Scientist: The target is an antibiotic biosynthesis monooxygenase from Agromyces: MSAPIVFISHFRVKDLAAYERMAPEAVRRLQAEKPQTAAFLHYLDREESRLTIIHLFADADALDRHLEGAETRGEQAGQVMEREAWEIYGPASDQAQTTMRRQAESAGVPLTAHAEYIAGFVRLA

The starting design is an 80-residue minibinder: SSAFRERDFSEEQREYIRERAEEYEEERGMSKSDFLVFLFFLSNALTDLVREKGGGEIRLEDLDRALREAWRRVEEDRRR

A model of the two together, with the target as the first chain:
Amino acid sequence: MSAPIVFISHFRVKDLAAYERMAPEAVRRLQAEKPQTAAFLHYLDREESRLTIIHLFADADALDRHLEGAETRGEQAGQVMEREAWEIYGPASDQAQTTMRRQAESAGVPLTAHAEYIAGFVRLA
Amino acid sequence: SSAFRERDFSEEQREYIRERAEEYEEERGMSKSDFLVFLFFLSNALTDLVREKGGGEIRLEDLDRALREAWRRVEEDRRR
């Protein structure tokens, strides 16, 4: 039994209008291209111009598959938003941890990481 | 800043894409928001092109096709 992994990205949105036009297609493409990404949820605070994206993965391999192509997605996102913080919960692979730490350092953003899963469940309708 | 992977394209190809994108912006009278959306669709079309070629040669006419597709998507987006 594998521990689920949660990855959360926080952004300041530089151009809300462009983001809102881009987001449906970005979500559609990711849903089609990343069948192992169990959740990809965008939540917007318009007053603060802040976006939180919550990801859910069944295991480390699912996260590894999600990270393929992340550089391009990051460059696309960078056109309309700036990274503010990352959070990762659960036992990501060594490669994923290294990649995420490197990218967080490069972007100058804090990374919170709690690798040990204790207990939990996911239930949707 | 770049809306596509630098490793997938030569410097000449990247400059061509950049110059053509600017021409599209000017010739079609794109707002800032239109242009950002255009670049997003262009990045997607270029990503698809790289995958379709599977390591094969990318020609300027392939890049032109990606640019036309990106503009088509902006036109569709404007009508919504």

How does it sit?

Colleague: Every structure and outcome here is a computed prediction, so real binding may differ. The binder's second helix lies against the target's helices, with F40 nestled among target M22, E25, A26 and Q76. Binder S33, D34, V37 and D77 surround target R21, while binder S43 and N44 hydrogen-bond to target Q76. Binder D48, R51 and R73 form salt bridges with target R29, E33 and E25, respectively.

Scientist: What does S2H+F40Y do?

Colleague: It ranks higher and becomes the incumbent. Y40 keeps phenylalanine's packing and adds a hydrogen bond to the backbone of target A26. H2, in the opening loop, only brushes target E75 and Q79. Tyrosine's hydroxyl is the likelier contributor, though the changes come together.

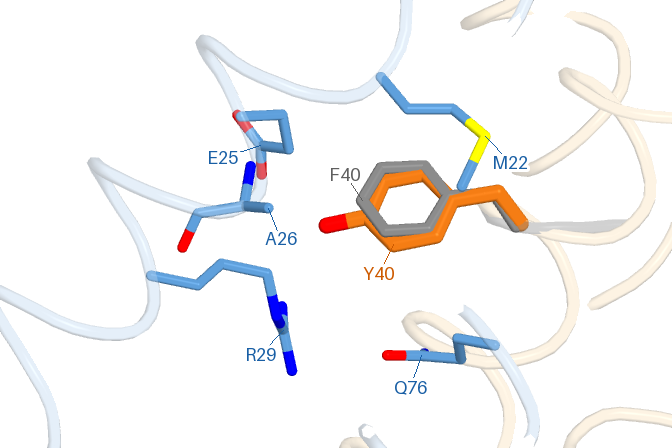
F40Y beside target M22, E25, A26 and Q76, with the old side chain gray, the new one orange and target residues blue. These views use one predicted model apiece and draw its polar contacts as dashes; some don't hold up in repeat predictions, and the text doesn't count them.

Scientist: On that background, what about R5F+K32F+N44E?

Colleague: Predicted binding is greatly reduced. E44 trades hydrogen bonds with target R29 and Q76 for a salt bridge to R29, but sits near target E25, which may repel it. F32 gains packing against target D15, F5 makes no lasting contact, and binder Y40 loses its packing against E25.

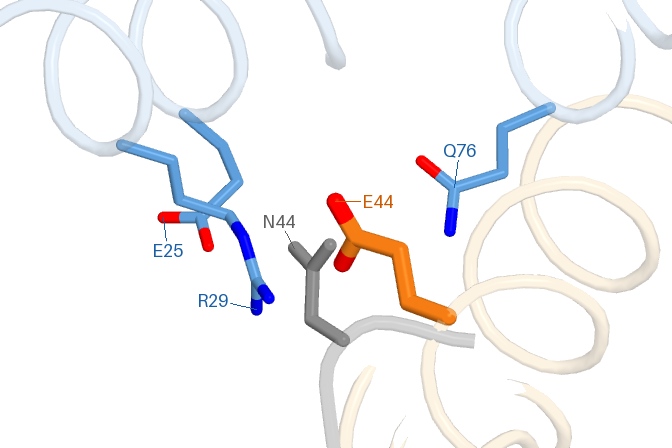
N44E with target E25, R29 and Q76.

Scientist: And F4K+V37Y+N44I?

Colleague: It ranks far lower, with no reliable placement on the target. Isoleucine cannot make the side-chain hydrogen bonds of binder N44, and tyrosine may be too bulky where valine meets target R21.

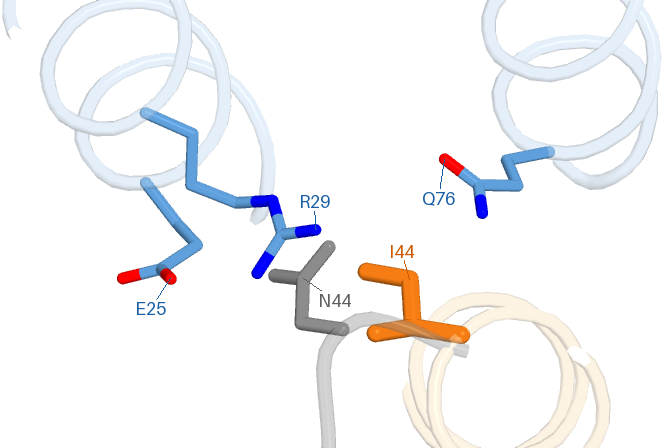
N44I near target E25, R29 and Q76.

Scientist: How does K32L+S43P+D77T fare?

Colleague: It underperforms badly in silico. P43 loses the hydrogen bond to target Q76 and may distort the second helix; binder Y40 also loses its bond to target A26. On the third helix, T77 replaces a salt bridge to target R21 with a hydrogen bond.

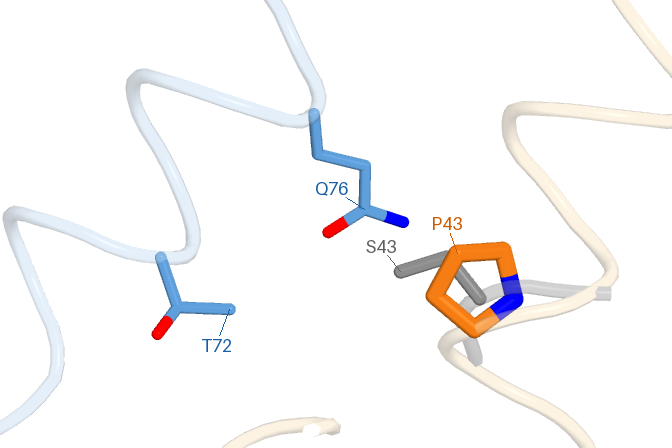
S43P beside target T72 and Q76.

Scientist: What happens with S33G+D77I?

Colleague: Predicted binding is sharply reduced. G33 gives up the hydrogen bond to target R21, and I77 still leans on that arginine but cannot pair with its charge. This suggests R21 needs polar partners as well as packing.

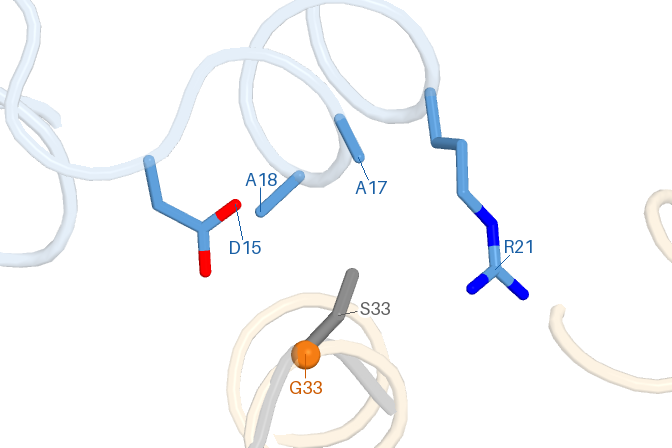
S33G with target D15, A17, A18 and R21.

Scientist: What about D34E+S43N+N44P?

Colleague: This candidate ranks far below the incumbent, and its placement is uncertain. E34 preserves the charge that pairs with target R21, but both serine and asparagine facing target Q76 are replaced. A mid-helix proline is a plausible culprit, since it interrupts backbone hydrogen bonding.

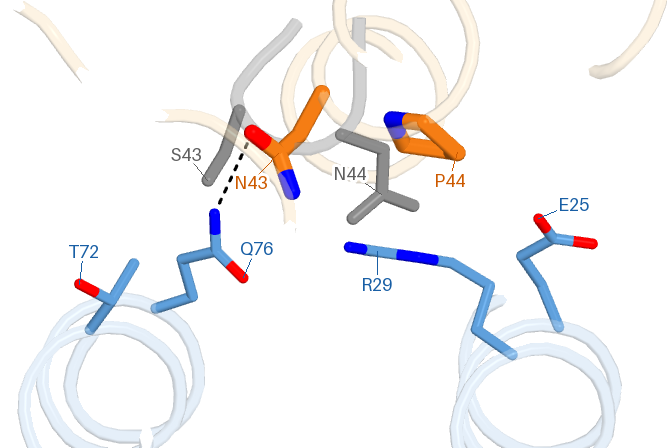
N44P and S43N near target E25, R29, T72 and Q76.

Scientist: And L36R+F41H+D77K?

Colleague: It heavily underperforms in silico and finds no dependable pose. Arginine replaces a leucine resting against target D15, A18 and V80, and histidine alters the ring beside target E25. K77 reverses a charge that pairs with target R21, possibly causing repulsion.

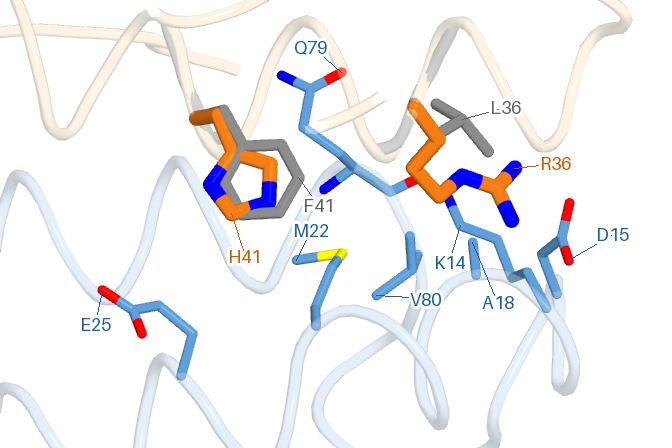
L36R and F41H laid onto the earlier pose, near target D15, A18, E25 and V80.

Scientist: Where does K32Q+D34N+V37N land?

Colleague: Far lower in rank, without a trustworthy pose. N34 removes a negative partner for target R21, and N37 makes the surface against that arginine polar. Either could matter.

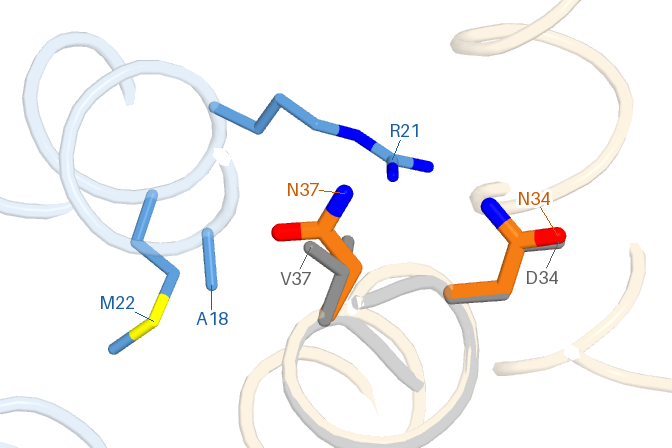
V37N and D34N laid onto the earlier pose, beside target A18, R21 and M22.

Scientist: What does R5N+V37A+S43H do?

Colleague: Predicted binding is much reduced. A37 still touches target R21 and H43 touches target Q76, but neither binder position 43 nor 44 now hydrogen-bonds to Q76. Histidine may crowd that polar patch. N5 has no consistent partner.

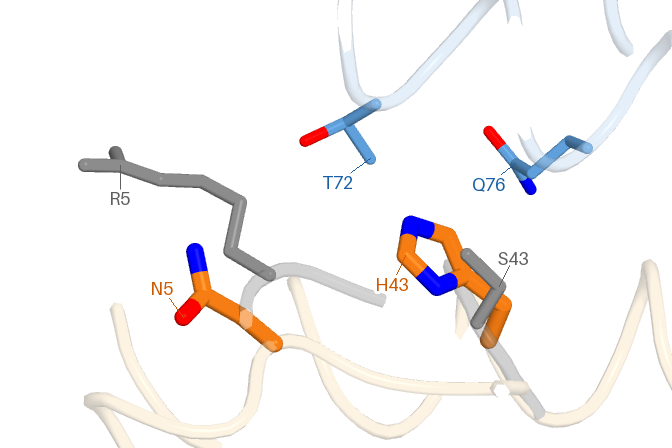
S43H and R5N with target T72 and Q76.

Scientist: How about A3E+Y40R+D77N?

Colleague: It ranks far lower, and no pose is convincing. R40 substitutes a flexible, charged chain for the ring against target M22 and A26. N77 removes a charge facing target R21, while E3 adds one where alanine meets target Q76. Their effects cannot be separated.

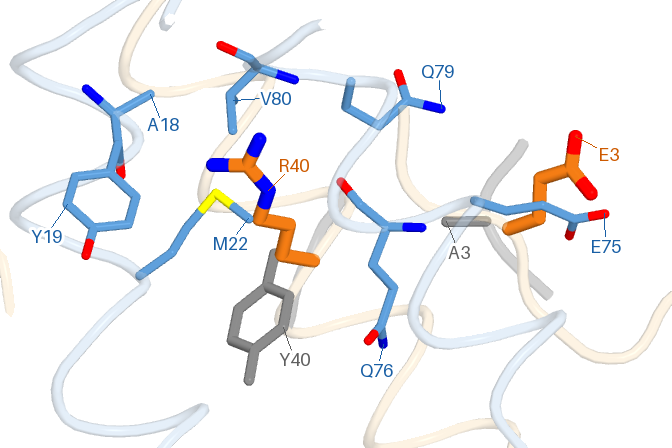
Y40R and A3E laid onto the earlier pose, near target M22, E75, Q76 and Q79.

Scientist: And D34L+V37D?

Colleague: It underperforms in silico. The binder adopts a different pose: L34 loses the salt bridge to target R21, and D37 leaves R21 to hydrogen-bond with target T72 and the backbone from A70 to T72. Moving the acid along the helix apparently fails to preserve the original arrangement.

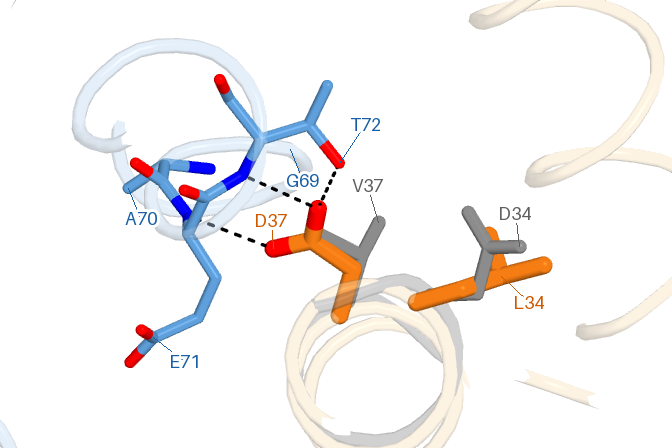
V37D and D34L, with the old binder laid onto the new pose, near target G69, A70, E71 and T72.

Scientist: What comes of Y40F+D77P?

Colleague: A large reduction in predicted binding. F40 retains packing against target M22, E25 and A26, but loses the backbone hydrogen bond and contact with target Q76. P77 lets go of target R21 and may disturb the third helix, so this does not isolate the value of tyrosine's hydroxyl.

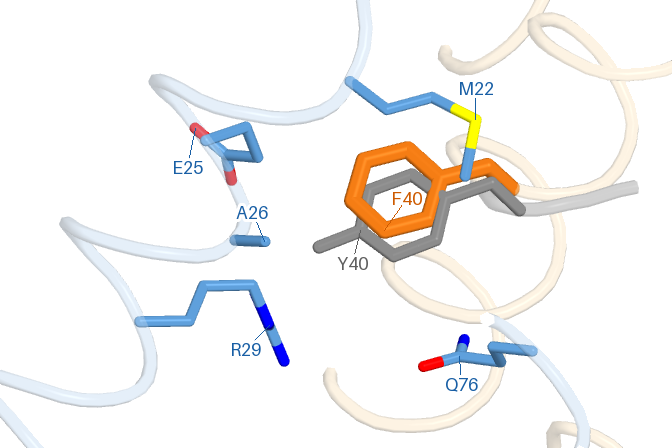
Y40F among target M22, E25, A26 and Q76.

Scientist: How does L39F+Y40E+N44V compare?

Colleague: It ranks far lower, with its position unresolved. Binder L39 has no regular target contact to lose. E40, however, replaces the central ring with an acid that target E25 could repel, and valine cannot reproduce asparagine's hydrogen bonds to target R29 and Q76.

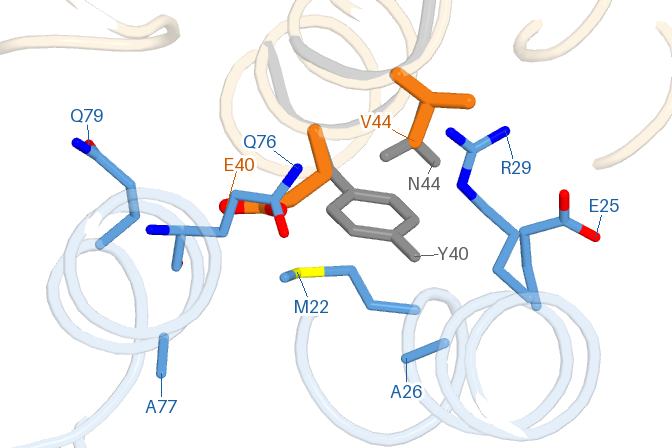
Y40E and N44V laid onto the earlier pose, beside target M22, E25, R29 and Q76.

Scientist: What about S33N+Y40D+D77W?

Colleague: This candidate underperforms severely in silico and cannot be placed reliably. Aspartate is probably too short and charged to fill tyrosine's space, and tryptophan cannot form a salt bridge with target R21. The effect of N33 cannot be read separately.

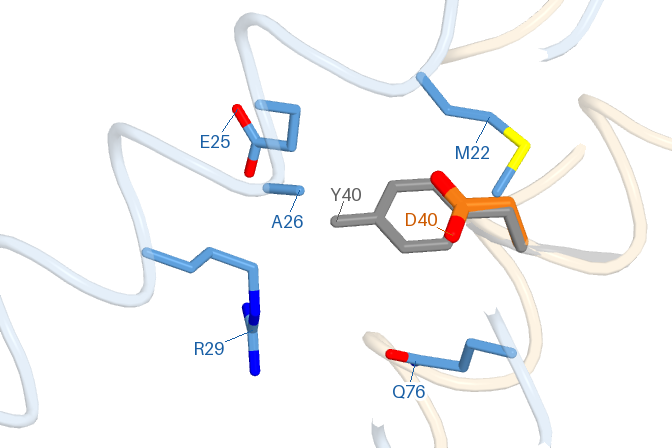
Y40D laid onto the earlier pose, among target M22, E25, A26 and Q76.

Scientist: And H2Q+N44W+T47W?

Colleague: Predicted binding is greatly reduced. W44 lies against target R29 and E33, and W47 hydrogen-bonds to E33, but asparagine's bonds to target R29 and Q76 disappear. Q2 stays peripheral. Added bulk seems a poor substitute for those polar links.

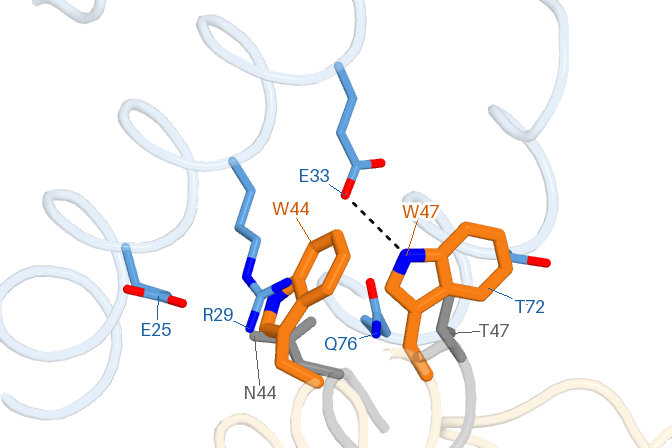
N44W and T47W near target R29, E33, T72 and Q76.

Scientist: What does A3Q+F41S+R73Y give?

Colleague: A much lower rank. Q3 loses contact with target Q76, and S41 with target E25. Y73 rests against E25 and bonds to the backbone of target R21, but the salt bridge to E25 is gone. Losing both packing and charge pairing there may be costly.

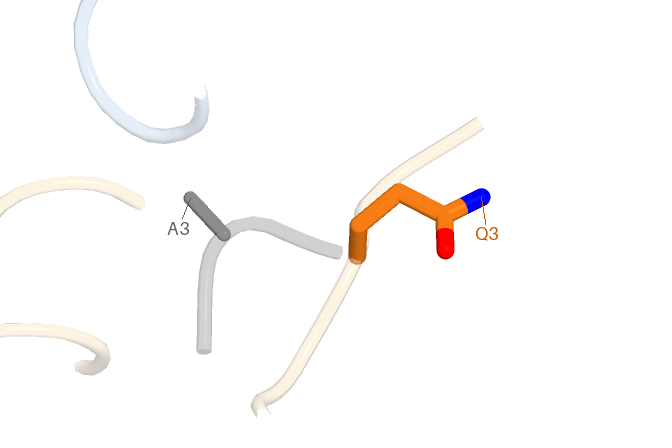
A3Q, with the old binder laid onto the new pose and no target residue close enough to draw.

Scientist: How about H2L+S33N+R78Q?

Colleague: It outperforms the incumbent in silico and replaces it. N33 exchanges serine's hydrogen bond to target R21 for bonds to target D15 and the backbone of A18, also packing against A18. L2 makes no lasting contact and Q78 only grazes R21. The longer amide at 33 may explain the gain, though removing a positive charge near R21 could also help.

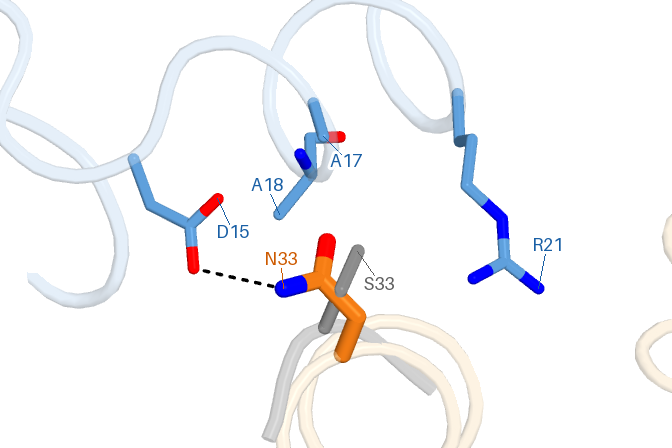
S33N beside target D15, A17, A18 and R21.

Scientist: From there, what does F4M+S43A do?

Colleague: It ranks far lower. A43 still touches target Q76 but lacks the hydroxyl to bond with it. Binder position 4 only skims the target before and after, so the lost hydrogen bond is the likelier cause.

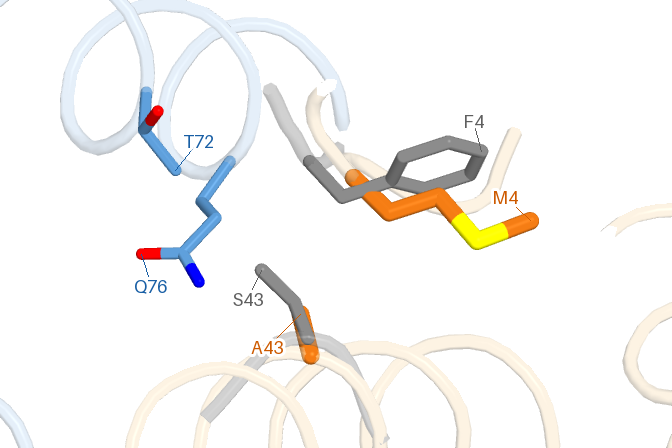
S43A and F4M with target T72 and Q76.

Scientist: And N33I+N44E?

Colleague: Predicted binding is steeply reduced, with no credible pose. Isoleucine lacks the amide that engages target D15 and A18, and E44 again risks repulsion from target E25.

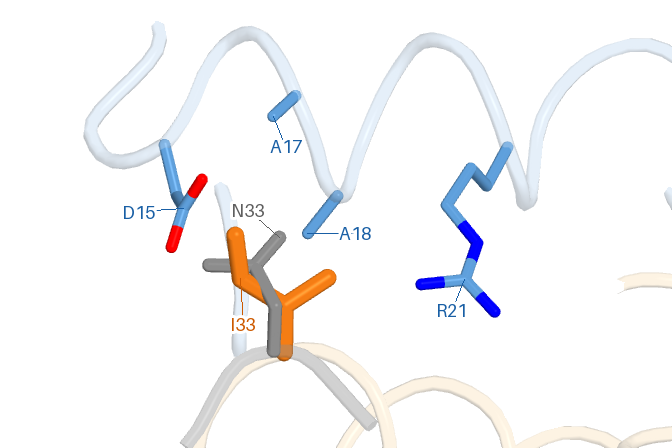
N33I near target D15, A17, A18 and R21.

Scientist: Which design is best overall?

Colleague: The incumbent carrying S2L+S33N+F40Y+R78Q relative to the start. It ranks far higher than the starting design, and its interface is confidently predicted: SLAFRERDFSEEQREYIRERAEEYEEERGMSKNDFLVFLYFLSNALTDLVREKGGGEIRLEDLDRALREAWRRVEEDQRR

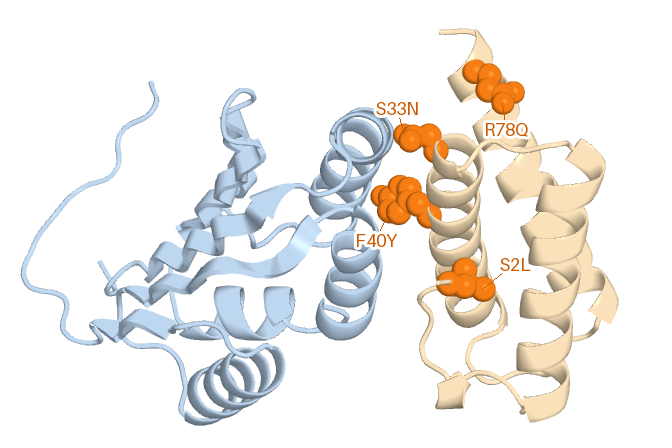
The whole final complex, with the target pale blue, the binder pale orange and side chains that differ from the start as orange spheres.

Scientist: So what does this target want from a binder?

Colleague: The predictions favor an aromatic ring at binder position 40, particularly tyrosine, which packs among target M22, E25, A26 and Q76 and bonds to the backbone. They favor compact polar side chains along the same helix: N33 for target D15 and A18, S43 for target Q76, and N44 for target R29 and Q76. They also favor acids at binder 34 and 77 around target R21, arginine at 73 opposite target E25, and hydrophobic packing from binder L36, V37 and F41.

Because the changes come in groups, each preference is an inference. On that evidence, avoid prolines in the contacting helices, charge at position 40, acidic or hydrophobic replacements at 44, and losing the hydroxyl at 43 or the acids facing target R21.